Reworking a 70-residue minibinder against an HPF/RaiA family protein

The target is an HPF/RaiA family ribosome-associated protein from an unclassified Acidovorax, and the sequence used may be one domain of it. Every structure and every verdict on binding here is computed; nothing has been measured at the bench.

Target sequence: MQILFKSRHPEAAVMREVVERRVRFVLRRLSALVPRVDVKLVDVNGPRGGIDKRCQIELRTDGAGPVVVSSVAKDWRTALDGALARAVRLVLRVWRRATVARRPRQHGFELES

Starting design: DEEMERLMRMFREDPDAFLEAFRRYLEERGIEPDEEDMDALVYTMQLLAENGEELSAEEFEELFEIFFNQ

Predicted starting complex, target first:
């Protein structure tokens, strides 16, 4: 699993190691489905301050187009965590589609035969 | 799965009791977990709960299969 980190803000750049470590830890068993992860940190409201640290995560999956999630918070870590939570749920949906459908529950046919 | 629903309920109410029950669940199935997998699963479940992305029982089963049945 390849992790690319992008930031145009010096304070966000210090988050590189935390971002890479956190993404690898959370997605450790999902990496076969997600060969590449792009993480982008953006300060949306910079000059005025505020609750506008955005984390955007783009997931590249086998067989599906890229999937993008984001979260906005007061600090980079909280934004990262929110985006990661959303990313996990999306990867589960990808895994579900990639996996043969779970065993159908065919109890109705037994009653009619 | 009734057992998965019980584990999910337990995780929400008492995470320490969940961990004990979950280790027993794995032992009953003959699964010896990697401790890093256990740590990552618990962390991920906490991350989801804290960020309003709470798992359904079905989604928990999917995570279980990914971490322990592949």
């Amino acid at each position: 699993m390849q992790i690319l980190f992008k930031s145009r803000h010096p304070e966000a750049a210090v988050m590189r190691e935390v971002v890479e470590r956190r993404v690898r830890f959370v997605l450790r068993r999902l990496s076969a489905l997600v060969p590449r992860v792009d993480v982008k940190l953006v300060d949306v409201n910079g000059p005025r301050g505020g609750i506008d640290k955005r984390c955007q995560i783009e997931l590249r999956t086998d067989g599906a187009g890229p999937v993008v999630v984001s979260s906005v918070a007061k600090d980079w870590r909280t934004a990262l965590d929110g985006a990661l939570a959303r990313a996990v749920r999306l990867v589960l949906r990808v895994w579900r589609r990639a996996t043969v459908a779970r065993r159908p529950r065919q109890h109705g046919f037994e009653l009619e035969s | 799965d009734e057992e998965m629903e019980r584990l999910m309920r337990m995780f929400r109410e008492d995470p320490d009791a969940f961990l004990e029950a979950f280790r027993r669940y794995l032992e009953e199935r003959g699964i010896e977990p990697d401790e890093e997998d256990m740590d990552a699963l618990v962390y991920t479940m906490q991350l989801l709960a804290e960020n309003g992305e709470e798992l359904s029982a079905e989604e928990f089963e999917e995570l279980f299969e990914i971490f322990f049945n592949q």

The starting design lays two helices, its third and fourth, against helical parts of the target. That surface mixes arginines (Arg22, Arg28, Arg29, Arg86, Arg89, Arg96) with greasy and aromatic residues (Phe25, Val26, Leu30, Leu84, Ala85, Val88, Leu92, Trp95). On the binder's helix 3, Glu36 and Asp37 form salt bridges with the target's Arg28, and Asp37 also pairs with Arg29. Tyr43 hydrogen-bonds to Arg22 and rests on Phe25 and Val26, while Leu47 and Leu48 cover Ala85 and its neighbors. In the loop that follows, Glu53 pairs with Arg86 and Arg89. On helix 4, Glu59 pairs with Arg89 and Glu62 with Arg96, Leu63 meets Leu92, and Ile66 fits among Arg29, Leu30 and Trp95.

1. The first round makes L47M/E62D in the starting design, and computed binding stays about level. The starting design remains the best design so far. On helix 3, Met47 keeps all of Leu47's contacts, with the target's Val26, Asp81, Leu84 and Ala85. On helix 4, Asp62 keeps the salt bridge with Arg96 and the contact with Trp95 but no longer lies along Arg96. The backbone hydrogen bond from Glu54 to Arg89 also disappears. The likely reason for so little change is that both mutations preserve side-chain character, greasy for greasy and acid for acid.

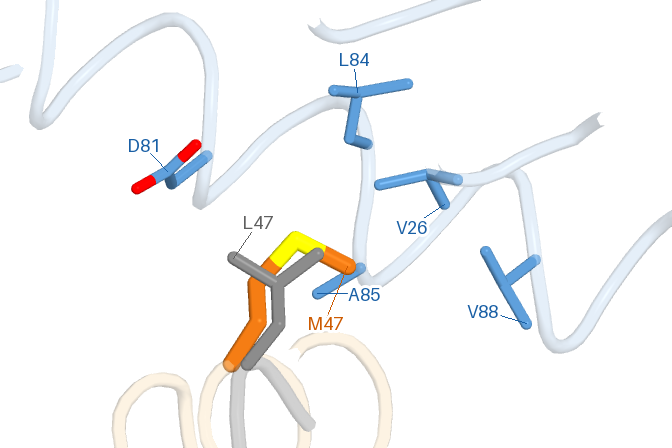
L47M, with the old side chain in gray, the new one in orange and the target's Val26, Asp81, Leu84, Ala85 and Val88 in blue. Dashes in these pictures mark polar contacts in a single prediction; only those that persist from model to model count as bonds in the text.

2. A40T/E58Q, also made in the starting design, is predicted to be harmless, with no real gain, and is not carried forward. Residue 40 sits on helix 3 above the target's Phe25. Ala40 touches Phe25 and Arg28; Thr40 keeps Phe25 and trades Arg28 for Val26. Residue 58, at the edge of helix 4, makes only slight contact with Arg96 as either Glu or Gln. Both changes are small, which probably explains the flat result.

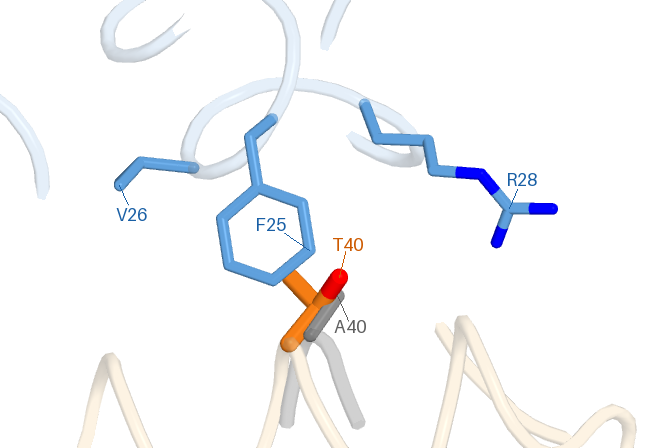
A40T beside the target's Phe25, Val26 and Arg28.

3. With E58I/L63E, the starting design is predicted to bind worse, so it stays the best design so far. Ile58 loses even the light touch on Arg96. Glu63, in the middle of helix 4, still lies against the target's Leu92, and Phe67 picks up a contact with Arg28. A plausible reason is polarity: Leu92 offers a charged side chain nothing to pair with, whereas leucine suits it. The two mutations come together, so their shares can't be separated.

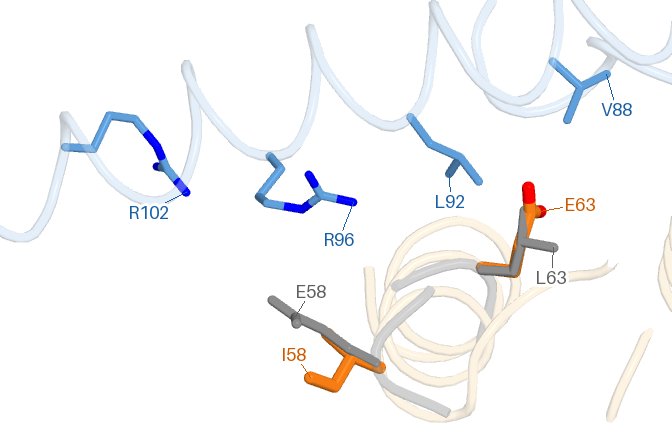
L63E and E58I near the target's Val88, Leu92, Arg96 and Arg102.

4. A40T returns, now as A40T/E65I, and the modelled interface neither improves nor deteriorates. The starting design is kept. Thr40 again exchanges Arg28 for Val26 while holding Phe25. On helix 4, Ile65 stays against the target's Trp95 just as Glu65 did, and Glu53 adds a backbone hydrogen bond to Arg89. Trp95 is a large aromatic surface, so it can probably accept a greasy neighbor as readily as the acid it replaces.

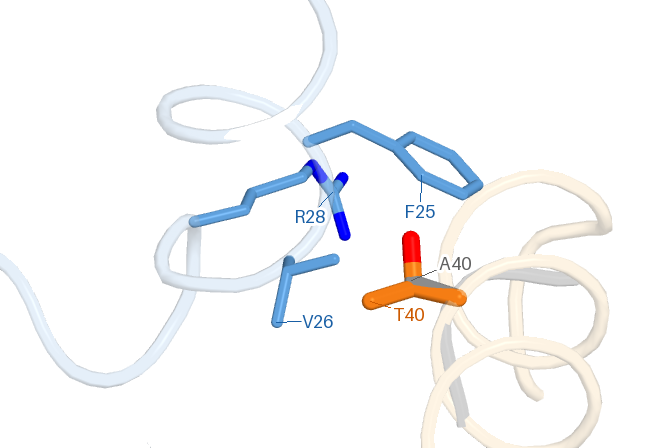
A40T, paired in this round with E65I, beside the target's Phe25, Val26 and Arg28.

5. D37E/L47Y in the starting design sends computed binding down sharply, and the design is dropped. Before the change, Asp37 pairs with the target's Arg28 and Arg29, and Leu47 fills the space around Val26, Asp81, Leu84 and Ala85. Afterwards the model no longer places the binder with any confidence, so there are no new contacts to read. Glutamate keeps the charge at 37, so the bulk of tyrosine at 47 is the likelier problem, though nothing here isolates it.

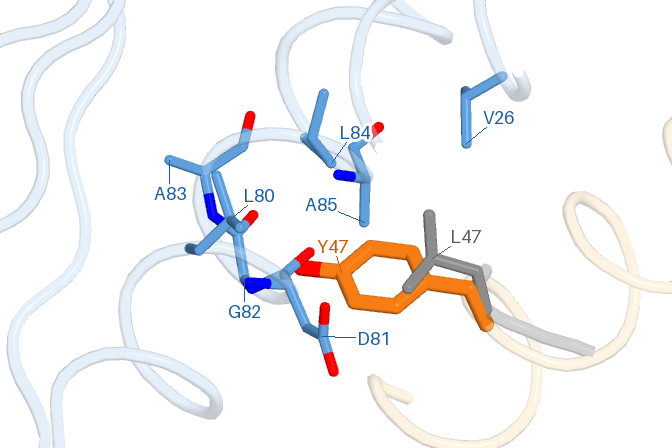
L47Y laid onto the earlier design's pose, near the target's Val26, Leu80, Asp81, Gly82, Ala83, Leu84 and Ala85.

6. L48M/E58Q, again in the starting design, is predicted to bind better and becomes the best design so far. Met48, on helix 3, keeps Leu48's contacts with the target's Ala85 and Val88 and extends to Arg89. Gln58 still only grazes Arg96. Around them, Glu59 now also touches Leu92, while Glu53 gives up some contact with Arg89 and gains a backbone hydrogen bond to it. The longer reach of methionine may account for the gain, since E58Q came with no benefit in round 2.

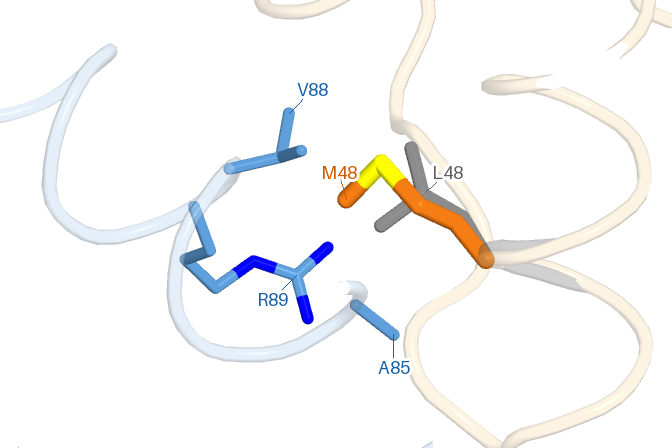
L48M beside the target's Ala85, Val88 and Arg89.

7. Built on that design, T44I/L47M/N51S/E62D improves the modelled interface again, and all four mutations are carried forward. Thr44 touches the target's Val88; Ile44 turns to Val26 instead. Met47 covers Val26, Asp81, Leu84 and Ala85, and Ser51 makes lighter contact than Asn51 did around Asp81 and Gly82. Asp62 keeps its salt bridge with Arg96 and its place on Trp95. Tyr43 gains a hydrogen bond to Asp81, and Gln58 settles on Arg96. L47M/E62D alone made no difference in round 1, so T44I or N51S may matter more here, but the background has changed too.

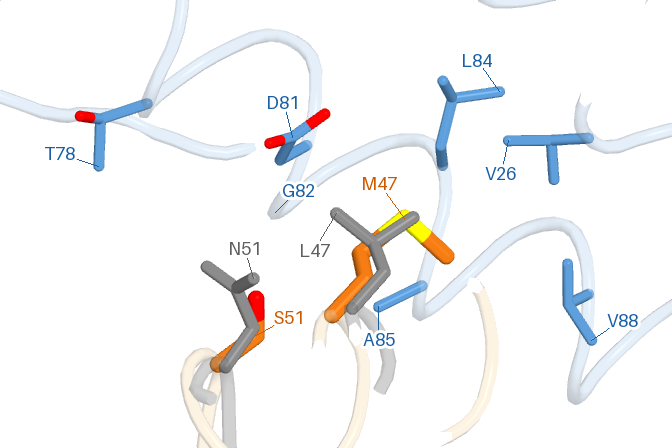
L47M and N51S near the target's Val26, Thr78, Asp81, Gly82, Leu84, Ala85 and Val88.

8. M47F/E59L/L63R/I66V is predicted to be severely harmful, and the round 7 design stands. The mutated residues had covered Val26 through Ala85 (Met47), paired with Arg89 (Glu59), met Leu92 (Leu63) and filled the space by Arg29, Leu30 and Trp95 (Ile66). None of the replacements is placed reliably in the model. One likely contributor is charge: an acid is lost and an arginine added opposite a surface already rich in arginine.

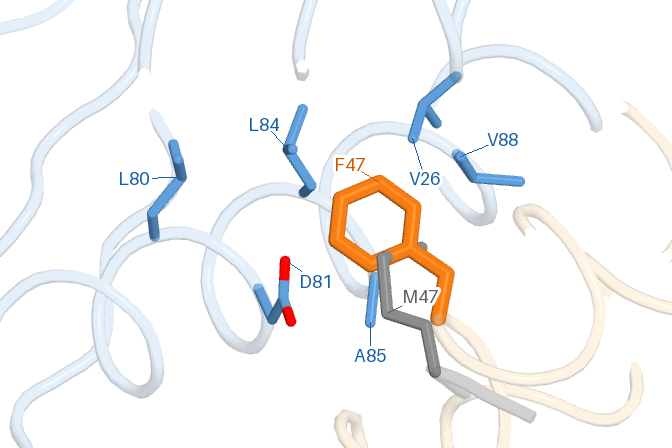
M47F laid onto the earlier design's pose, near the target's Val26, Leu80, Asp81, Leu84, Ala85 and Val88.

9. L55Q/E59S leaves computed binding far lower, and the best design so far does not change. Leu55, in the loop, had only light contact with the target's Arg89 and Leu92, and Gln55 has none that lasts. Ser59 loses the salt bridge with Arg89 and just brushes Leu92. Met48 also lets go of Val88 and Arg89. Losing the negative charge beside Arg89 is the most readable cause, although the two mutations are not tested apart.

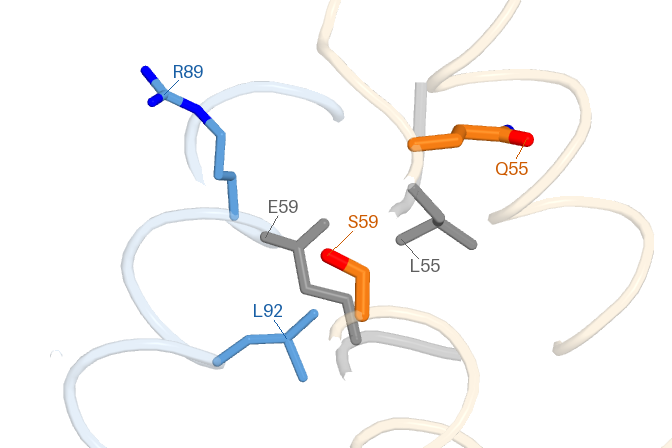
E59S and L55Q beside the target's Arg89 and Leu92.

10. Next comes E53D/E59T, and it too is predicted to bind far worse; it is set aside. Asp53 still pairs with Arg89 but loses Arg86, Ala85 and its backbone hydrogen bond. Thr59 has no charge for Arg89 and only skims Leu92. Glu54's backbone hydrogen bond to Arg89 goes as well. The shorter acid at 53 and the missing one at 59 probably both weaken the hold on the target's arginines.

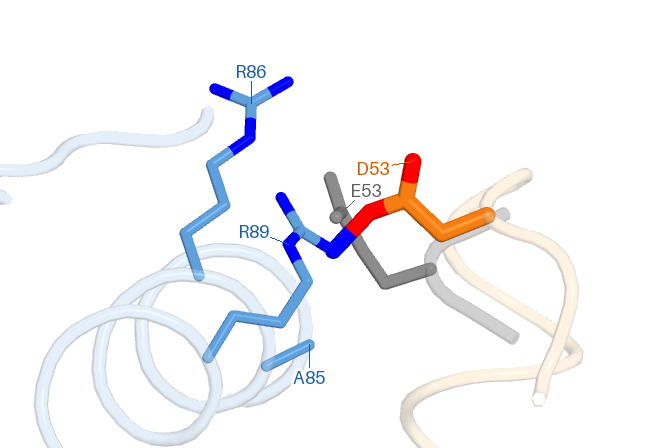
E53D beside the target's Ala85, Arg86 and Arg89.

11. For E54K/L55A/E59P/E65I, the predicted loss is again large, and the round 7 design is retained. Lys54 no longer makes the backbone hydrogen bond to Arg89, Ala55 has no steady contact, and Pro59 gives up the salt bridge for a light touch on Arg89 and Leu92. Ile65 still meets Trp95, as in round 4. Two acids near Arg89 are gone and a positive charge has arrived, which plausibly repels that arginine.

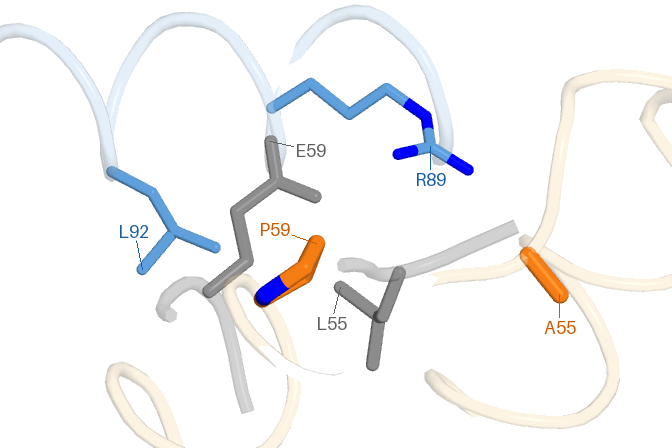
E59P and L55A beside the target's Arg89 and Leu92.

12. E36Q/Y43L/I44A/L63A strips side chains from both helices, and the modelled interface deteriorates badly; none is kept. Gln36 holds Arg28 by a hydrogen bond rather than a salt bridge. Leu43 stays on Phe25 and Val26 but loses Tyr43's hydrogen bonds to the target's Arg22 and Asp81. Ala44 no longer reaches Val26, though Ala63 still touches Leu92. The shared theme is lost polar pairing and lost greasy surface, with no way to rank the four.

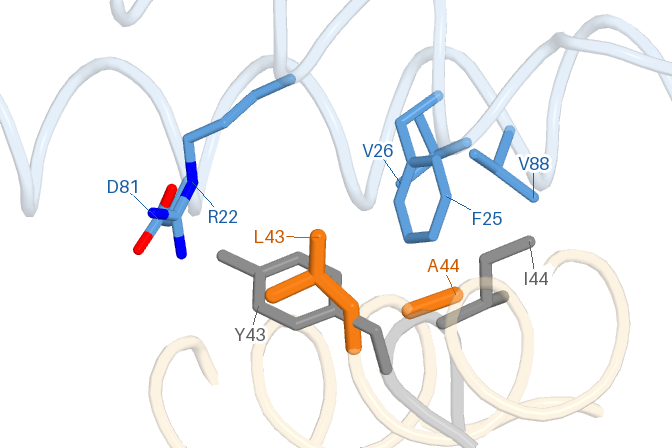
Y43L and I44A near the target's Arg22, Phe25, Val26, Asp81 and Val88.

13. E53D/D62F is predicted to be very harmful, so the best design so far holds. Asp53 keeps only its backbone hydrogen bond to Arg89; both salt bridges, to Arg86 and Arg89, are gone. Phe62 lies on the target's Trp95 and Arg96 but cannot pair with Arg96 as Asp62 did. Contact area at 62 is therefore not what is missing; lost charge pairing is the simpler explanation.

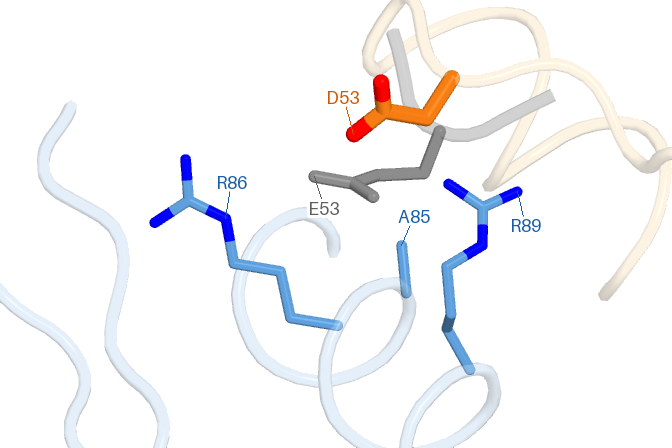
E53D beside the target's Ala85, Arg86 and Arg89.

14. With D37P/I66F, computed binding falls steeply, and neither mutation is adopted. Pro37 loses both salt bridges and only grazes Arg29. Phe66 touches the same target residues as Ile66: Arg29, Leu30 and Trp95. Glu50 now sits near Asp81, acid against acid. Proline also fits poorly inside a helix, so position 37 is the likelier source of the damage, but I66F is not cleared.

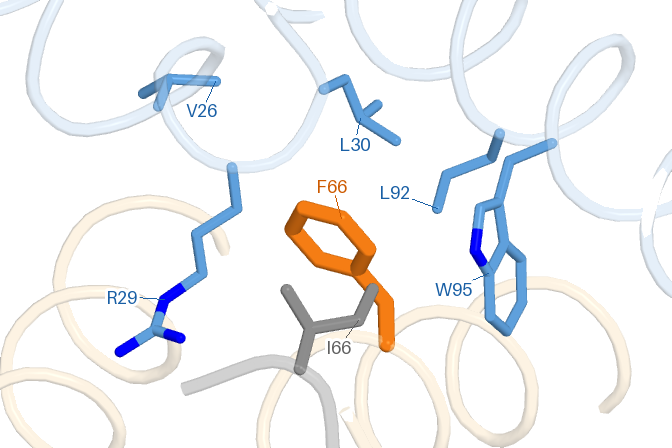
I66F near the target's Val26, Arg29, Leu30, Leu92 and Trp95.

15. D1S/N69L changes the two ends of the chain, and the design is predicted to bind better, making it the new best design so far. Neither position touches the target before or after, and no other contact changes. The contacts therefore offer no explanation, and the gain is best treated as unexplained.

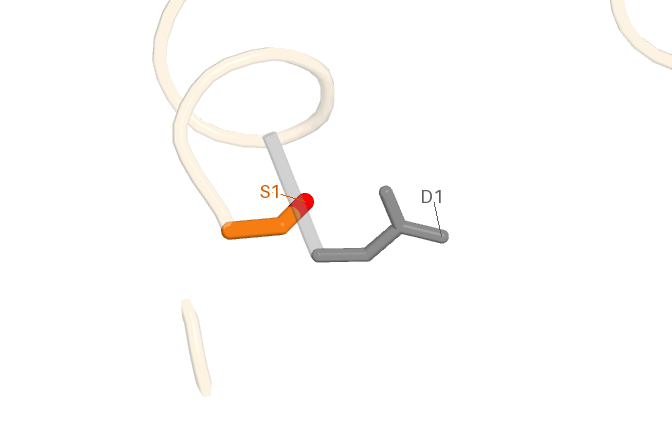
D1S, with no target residue close enough to be drawn.

16. M47Y/E53A/Q58Y/F67M, made in the round 15 design, is predicted to be strongly harmful and is rejected. Tyr47's side chain hydrogen-bonds to the backbone of Thr78 and Gly82, but contact with Val26 and Leu84 is lost. Ala53 retains only a backbone hydrogen bond to Arg89, Tyr58 touches Arg96 less, and Met67 stays on Arg29. New contacts from Asp34 and Glu36 to Arg28 do not make up for this. Losing the acid at 53 is a likely part of the cost.

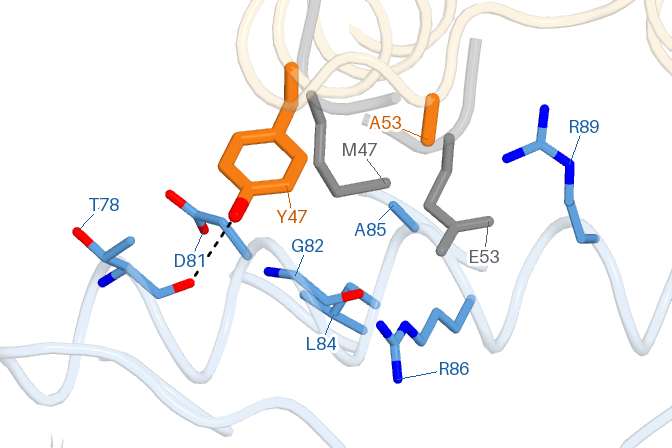
M47Y and E53A near the target's Thr78, Asp81, Gly82, Leu84, Ala85, Arg86 and Arg89.

17. A40F/Y43K/M48Y/I66V also takes computed binding far down, leaving the round 15 design in place. The binder shifts on the target. Phe40 moves onto Val26, Leu84, Ala85 and Val88. Lys43 pairs with Asp81 but sits near Arg22 and Arg77, like charge against like. Tyr48's side chain hydrogen-bonds to Ala85's backbone yet loses Val88, and Val66 loses Arg29. Glu36's salt bridge with Arg28 breaks. The added bulk at 40 and 48 may force the shift.

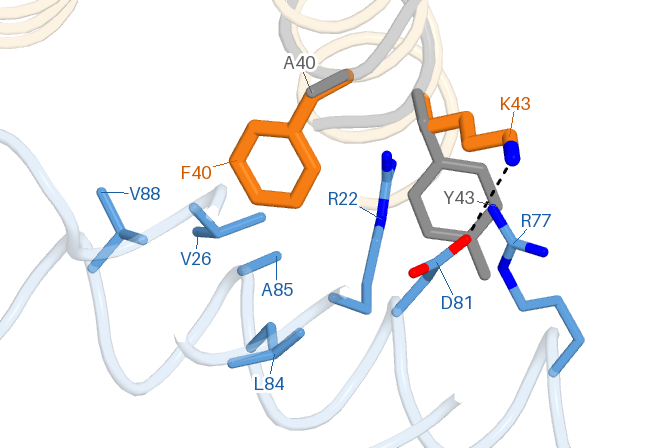
Y43K and A40F, with the old binder laid onto the new pose, near the target's Arg22, Val26, Arg77, Asp81, Leu84, Ala85 and Val88.

The best design overall is the one from round 15, predicted to bind far better than the starting design. It carries D1S/T44I/L47M/L48M/N51S/E58Q/E62D/N69L.

Final design: SEEMERLMRMFREDPDAFLEAFRRYLEERGIEPDEEDMDALVYIMQMMAESGEELSAQEFEDLFEIFFLQ

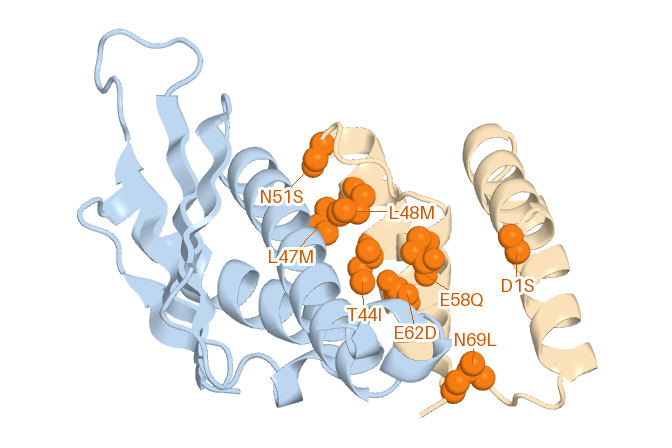
The whole final complex, with the target in pale blue, the binder in pale orange and the side chains that differ from the start as orange spheres.

What this target wants, as far as the predictions go, is a binder that answers its arginines with acids and its greasy patches with flexible, medium-sized side chains. The predictions favor acids at 36 and 37 for Arg28 and Arg29, glutamate at 53 and 59 for Arg86 and Arg89, and an acid at 62 for Arg96. Every round that replaces Glu53 or Glu59 does far worse, though always alongside other mutations. At 62, aspartate serves as well as glutamate.

On helix 3, they favor tyrosine at 43, which bridges Arg22 and Asp81, and methionine at 47 and 48 over Val26, Leu84, Ala85 and Val88. Aromatic residues at 47 appear only in rounds that fail badly. Small residues suit position 40, where threonine is harmless. On helix 4, leucine at 63 and isoleucine at 66 remain the safest choices against Leu92, Leu30 and Trp95, while 65 tolerates either glutamate or isoleucine. The things to avoid are added positive charge, lost acids near the arginines, and bulky aromatics pushed into the helix 3 contact. Most of these warnings come from combined mutations, so single changes at 53, 59 and 47 would be the most informative tests.